Client: Which surface of this acylphosphatase from a Candidatus Woesearchaeota archaeon does my minibinder cover?

Target: MKCTHLIVSGRVQGVFFRANVRDKALQLRLKGYAKNLESGDVEVVAEGDEKKINELVDFIKKGPGIASVTGVQVKHKEPESFKNFEVRR

Starting binder: QSKSLLEKLREILRILRKNNDDDKFIKMKDQIRDPNVKTVTVRVDGRTFSLSKDELVRNKDKLIEEAESQAKTEEDKGLAEFLKMLLRQ

Predicted starting complex, target first:
Amino acid sequence: MKCTHLIVSGRVQGVFFRANVRDKALQLRLKGYAKNLESGDVEVVAEGDEKKINELVDFIKKGPGIASVTGVQVKHKEPESFKNFEVRR
Amino acid sequence: QSKSLLEKLREILRILRKNNDDDKFIKMKDQIRDPNVKTVTVRVDGRTFSLSKDELVRNKDKLIEEAESQAKTEEDKGLAEFLKMLLRQ
Repeated sequence: MKCTHLIVSGRVQGVFFRANVRDKALQLRLKGYAKNLESGDVEVVAEGDEKKINELVDFIKKGPGIASVTGVQVKHKEPESFKNFEVRR
Repeated sequence: QSKSLLEKLREILRILRKNNDDDKFIKMKDQIRDPNVKTVTVRVDGRTFSLSKDELVRNKDKLIEEAESQAKTEEDKGLAEFLKMLLRQ
């Protein structure tokens, strides 16, 4: 089990980005959350299989839906044992 | 009436984007995908929208085509993508 912390920059708020990330994460059986930051970025925490986390990161980099992703900062994080994947406020 | 339905969807989109309301978008998708649901209900800004699921699913390609063909503003362009995210799986 791995846990990854992402800061996603671009046109990522007001474009259902968090909803699209949640939908993909659930398909990949990942846990964690997606949260809008005051900076205009989105924070994503994904926990689960490393290969599936990499698939989620690739999905995010493409800019799902009407989102436009210009940057992704990636850090490793200690697992928190999340129970679901949620859109967090 | 697909024009009336499209106008309702455009208003829903406008409100959901204004409010960063990914949760309501997720609830709409969940209702569409639930085989037991007949009516998609959205409550936003004190308003309630009720949409026939059968009309949405039966007319999905037509609604998307109408949104694409009638796009004259950035708001109109976003409607087609919203419908794709909502109705295509």

Consultant: It covers the target's G14–F16 loop, the following helix, the loop around I66 and the tail ending at R89. The structures are models, so every binding effect is a prediction, not a measurement. Your starting binder is the first reference.

Client: What do the replacements N20->Q and F82->L do?

Consultant: The design ranks far worse, with no reliable placement. Binder N20 in the reference hydrogen-bonds with target G14 and R18, while binder F82 rests against target F16. Either replacement could be responsible.

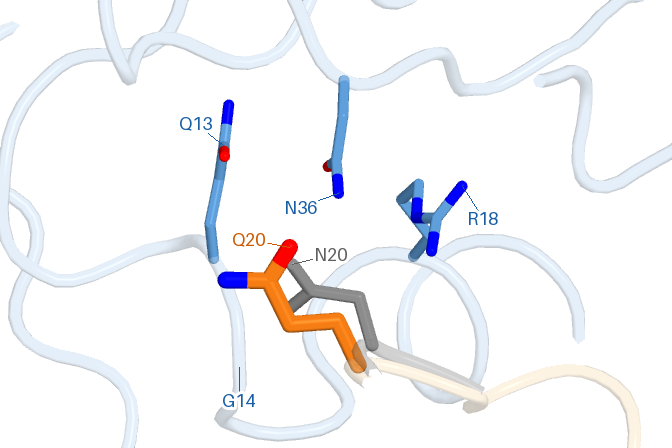
N20->Q laid onto the reference pose near target G14 and R18, with the old side chain gray, the new orange and target residues blue. Only one of the repeated predictions is pictured each time, with dashes for its possible hydrogen bonds; only those that persist from model to model count as bonds in the text.

Client: And L16->K with K29->V?

Consultant: They come out far behind in the prediction. Lysine loses leucine's nonpolar contact with target F16, and valine gives up a salt bridge to target D23. The binder shifts, breaking its hydrogen bonds to target G14.

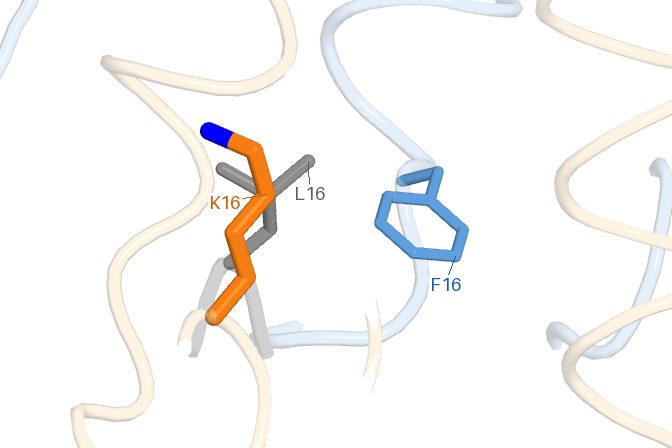
L16->K beside target F16.

Client: What about I26->V in helix 2?

Consultant: It ranks worse. The smaller side chain still meets target A19 and R22. Elsewhere, binder D30 pairs with target R22 and binder M85 leaves target G65, which doesn't clearly explain the drop.

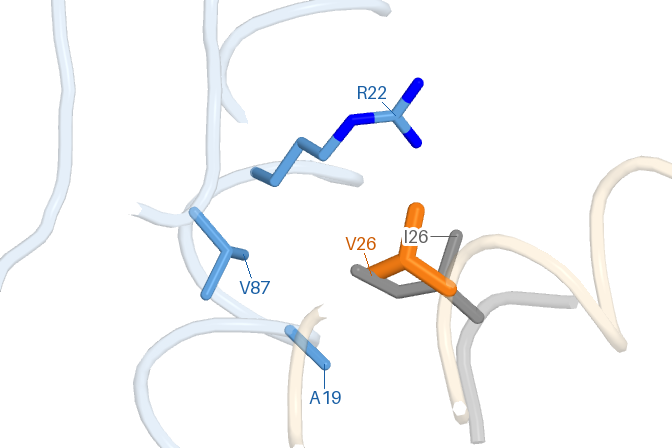
I26->V near target A19, R22 and V87.

Client: How does F82->M in helix 4 fare?

Consultant: Far behind in the prediction. A flexible chain replaces the ring that lay against target F16, and no dependable pose emerges to show why that matters.

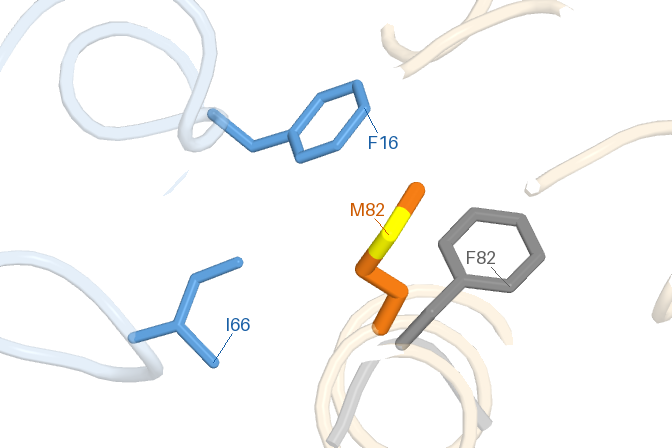
F82->M near target F16 and I66.

Client: And L13->A in helix 1?

Consultant: It ranks about level, so the reference stays. Alanine only grazes target F16, suggesting that leucine's contact there is dispensable.

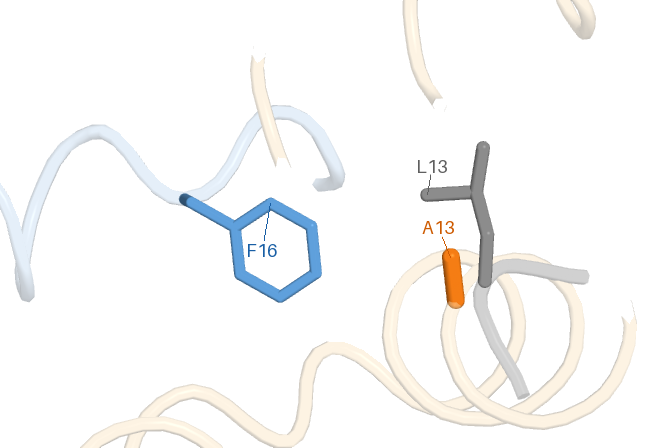
L13->A beside target F16.

Client: What happens with F82->V?

Consultant: The ranking is essentially unchanged, and F82 stays. Valine touches target F16 and I66, while binder L13 and M85 lose F16. Evidently a ring isn't required, though the contacts don't explain why valine is tolerated and methionine isn't.

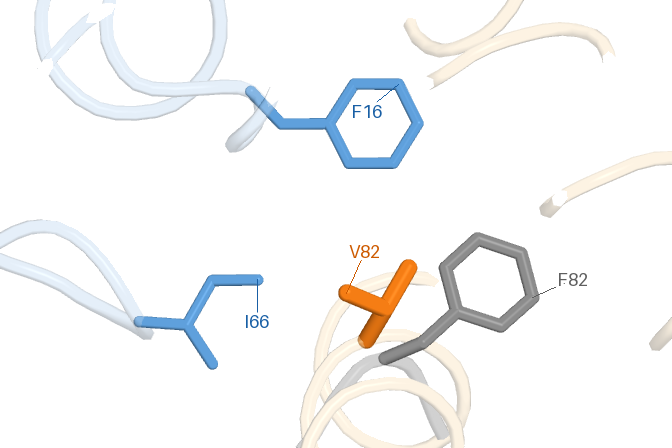
F82->V near target F16 and I66.

Client: How about R17->N?

Consultant: That ranks far worse and leaves the pose uncertain. Arginine in the reference lies against target F16 and hydrogen-bonds to the G14 backbone; asparagine is probably too short to do both.

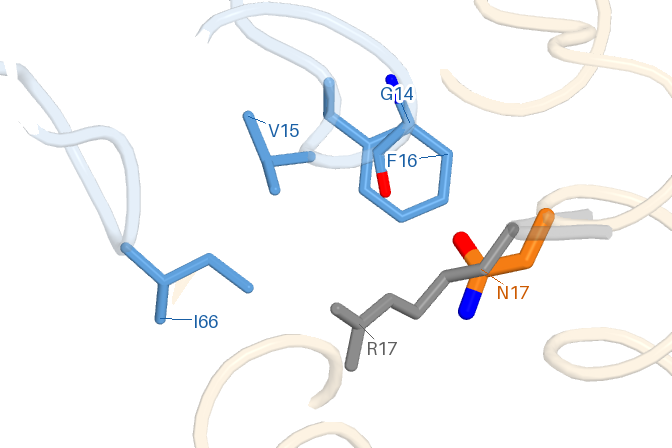
R17->N near target G14, V15 and F16.

Client: And F82->W?

Consultant: It comes out ahead in the prediction and becomes the reference. Tryptophan keeps target F16, adds V15 and I66, and hydrogen-bonds to the V15 backbone. Its broad ring and NH donor plausibly suit this patch of greasy side chains and exposed backbone. Binder M85 moves over to target A19 and N20.

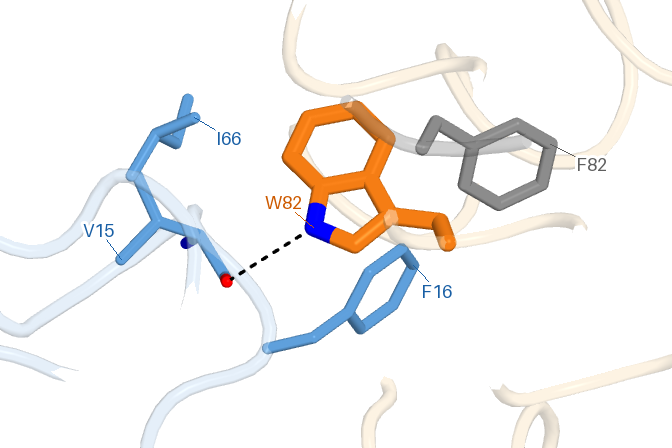
F82->W near target V15, F16 and I66.

Client: What of N20->E, D22->I and W82->Y together?

Consultant: The design ranks far worse, without a trustworthy pose. Binder D22 in the reference forms a salt bridge with target R18 and hydrogen-bonds to the R18 and A19 backbone, which isoleucine's side chain cannot do. But the partners of target G14 and V15 change too, so the cause is unresolved.

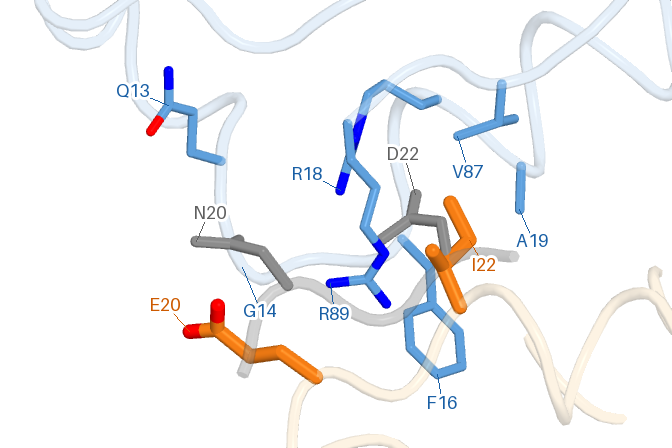
D22->I and N20->E near target G14, F16, R18 and A19.

Client: And I26->A with M85->S?

Consultant: The pair comes out behind in the prediction. Alanine keeps target R22 but loses A19 and V87; serine trades packing against target A19 and N20 for a hydrogen bond to N20. Binder W82 also lets go of target V15. Reduced nonpolar coverage may be the cost.

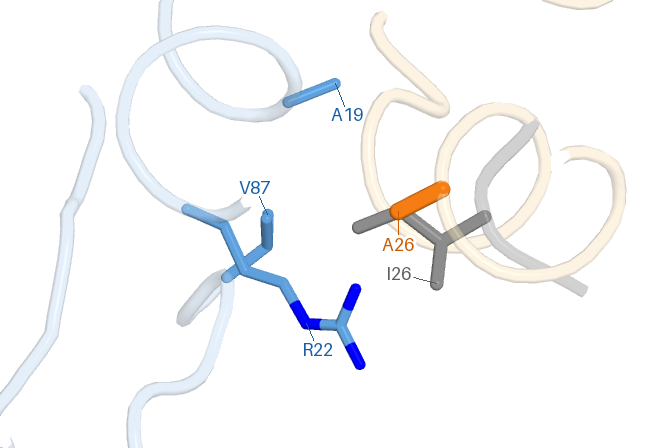
I26->A near target A19, R22 and V87.

Client: How do D22->Q, K29->Y and M85->Y rank?

Consultant: Far worse, with no credible placement. They remove the charges that pair with target R18 and D23, and put a bulky ring where methionine meets target A19 and N20. Their effects can't be separated.

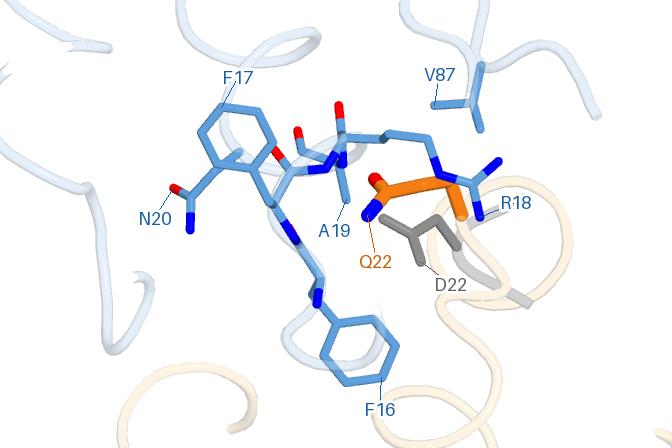
D22->Q laid onto the reference pose near target F16, R18 and A19.

Client: What about R17->K with G78->E?

Consultant: They fall far behind in the prediction, and the pose is unresolved. Lysine keeps the charge but lacks the flat guanidinium group of arginine, the reference's partner for target G14. Glutamate adds bulk and charge where glycine skims target I66. Either might interfere.

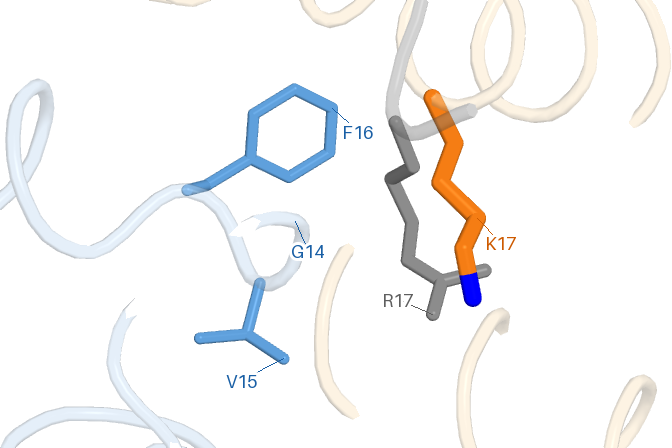
R17->K near target G14, V15 and F16.

Client: And R17->E alone?

Consultant: It ranks far worse. Glutamate still touches target F16, but its carboxylate cannot donate a hydrogen bond, and the link to target G14 disappears. Binder W82 also loses its bond to target V15.

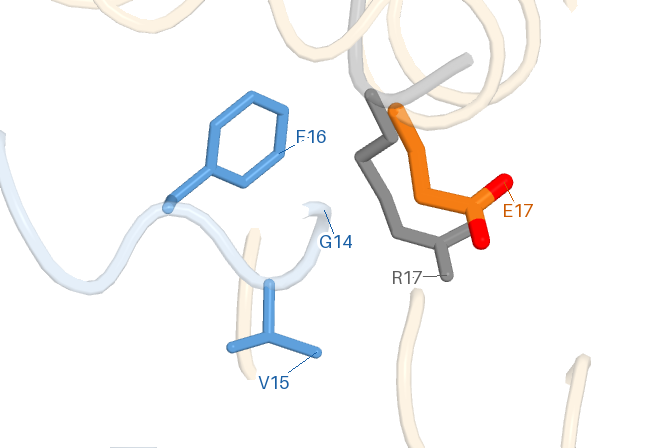
R17->E near target G14, V15 and F16.

Client: What do D23->E, I26->V and M85->L give?

Consultant: A design that ranks better and becomes the reference. Binder E23 keeps the salt bridge to target R89 and reaches V87. Valine retains isoleucine's partners, while leucine adds target D23 to A19 and N20. Binder D30 pairs with target R22. Extra packing may help, but no replacement earns individual credit, and I26->V alone ranked worse on the starting binder.

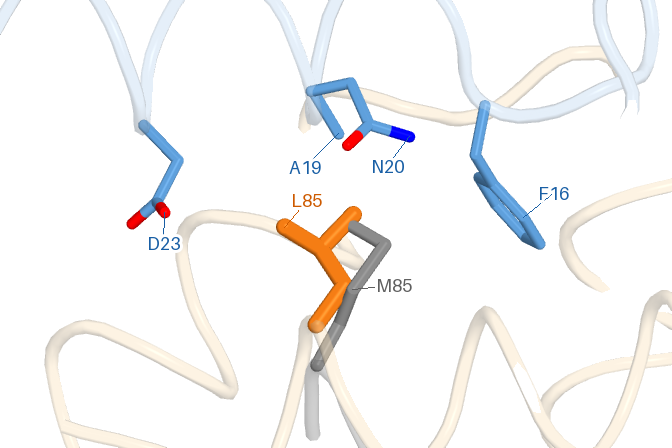
M85->L near target A19, N20 and D23.

Client: How does R17->M compare?

Consultant: It comes out far behind in the prediction. Methionine only brushes target G14 and F16, with no hydrogen bond. It removes a like-charge approach to target R11, but arginine's reach and bonding apparently matter more.

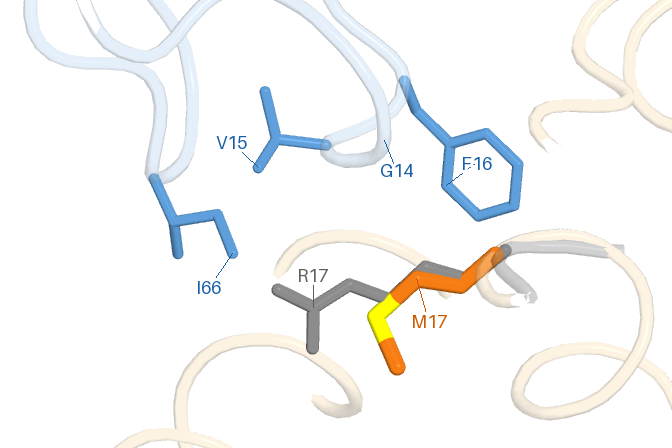
R17->M near target G14, V15 and F16.

Client: And L85->F?

Consultant: That ranks worse. The ring meets the same target residues, A19, N20 and D23, but binder R17 loses its bond to target G14 and binder E23 leaves target V87. The bulk may nudge the binder out of position.

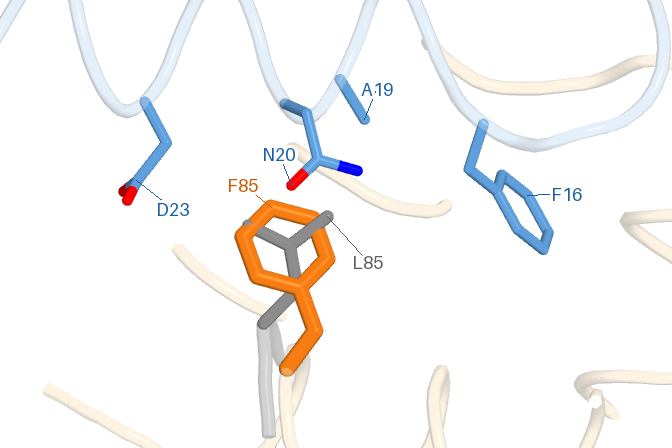
L85->F near target A19, N20 and D23.

Client: What about L16->M, L85->K and Q89->N?

Consultant: Together they rank far worse. Methionine retains target F16, but lysine merely skims target N20, and asparagine loses glutamine's faint touch on target D23 and Q27. Binder W82 slips off target V15 and I66. Lost leucine packing is a plausible, unisolated cause.

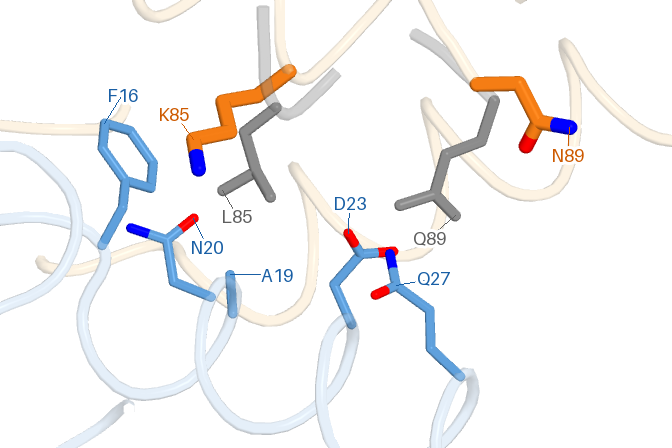
L85->K and Q89->N near target A19, N20, D23 and Q27.

Client: And S2->I with E23->Q?

Consultant: This design comes out ahead in the prediction and becomes the reference. Glutamine gives up the salt bridge to target R89 but lies against V87 and R89, hydrogen-bonding to the V87 backbone, as its amide allows. Binder V26 loses target V87. Position 2 has no lasting target contact either way, so glutamine is the likelier contributor, though it isn't tested alone.

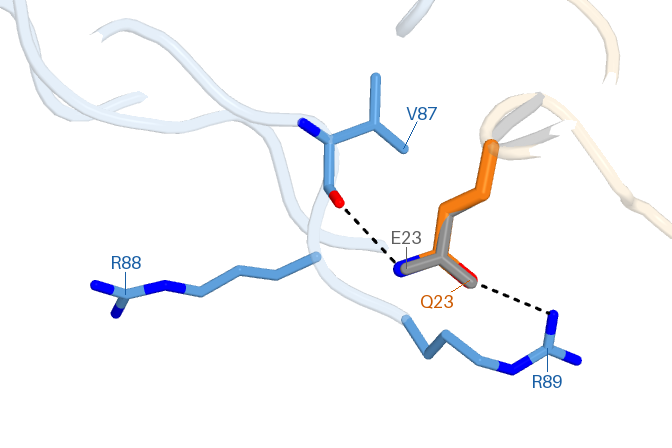
E23->Q near target V87, R88 and R89.

Client: Which design is best overall?

Consultant: That one, carrying S2->I, D23->Q, I26->V, F82->W and M85->L. It ranks far better than the start, with a confidently predicted interface.

Final binder: QIKSLLEKLREILRILRKNNDDQKFVKMKDQIRDPNVKTVTVRVDGRTFSLSKDELVRNKDKLIEEAESQAKTEEDKGLAEWLKLLLRQ

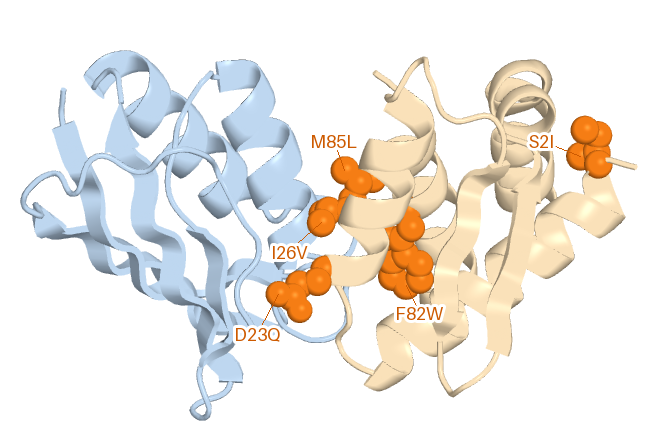
The final complex, with the target pale blue, the binder pale orange and side chains that differ from the start as orange spheres.

Client: So what does this target want from a binder?

Consultant: The predictions favor nonpolar cover around target F16, with hydrogen bonds to the neighboring backbone. On the binder, that means arginine at 17 for target G14 and tryptophan at 82 for target V15, F16 and I66. Binder L16 and F25 add cover, while L13 seems negotiable.

Along the target helix, the best design uses small, polar N20 and D22 to engage target R18, branched nonpolar V26 and L85 over target A19, and K29, R33 and D30 opposite the charges of target D23 and R22. Binder Q23 engages the tail. Support for most of these comes from contacts or combined replacements.

The predictions argue most clearly against asparagine, glutamate or methionine at binder position 17, methionine at 82 and phenylalanine at 85. More tentatively, avoid replacing binder N20 or D22, or putting lysine at 16 or 85.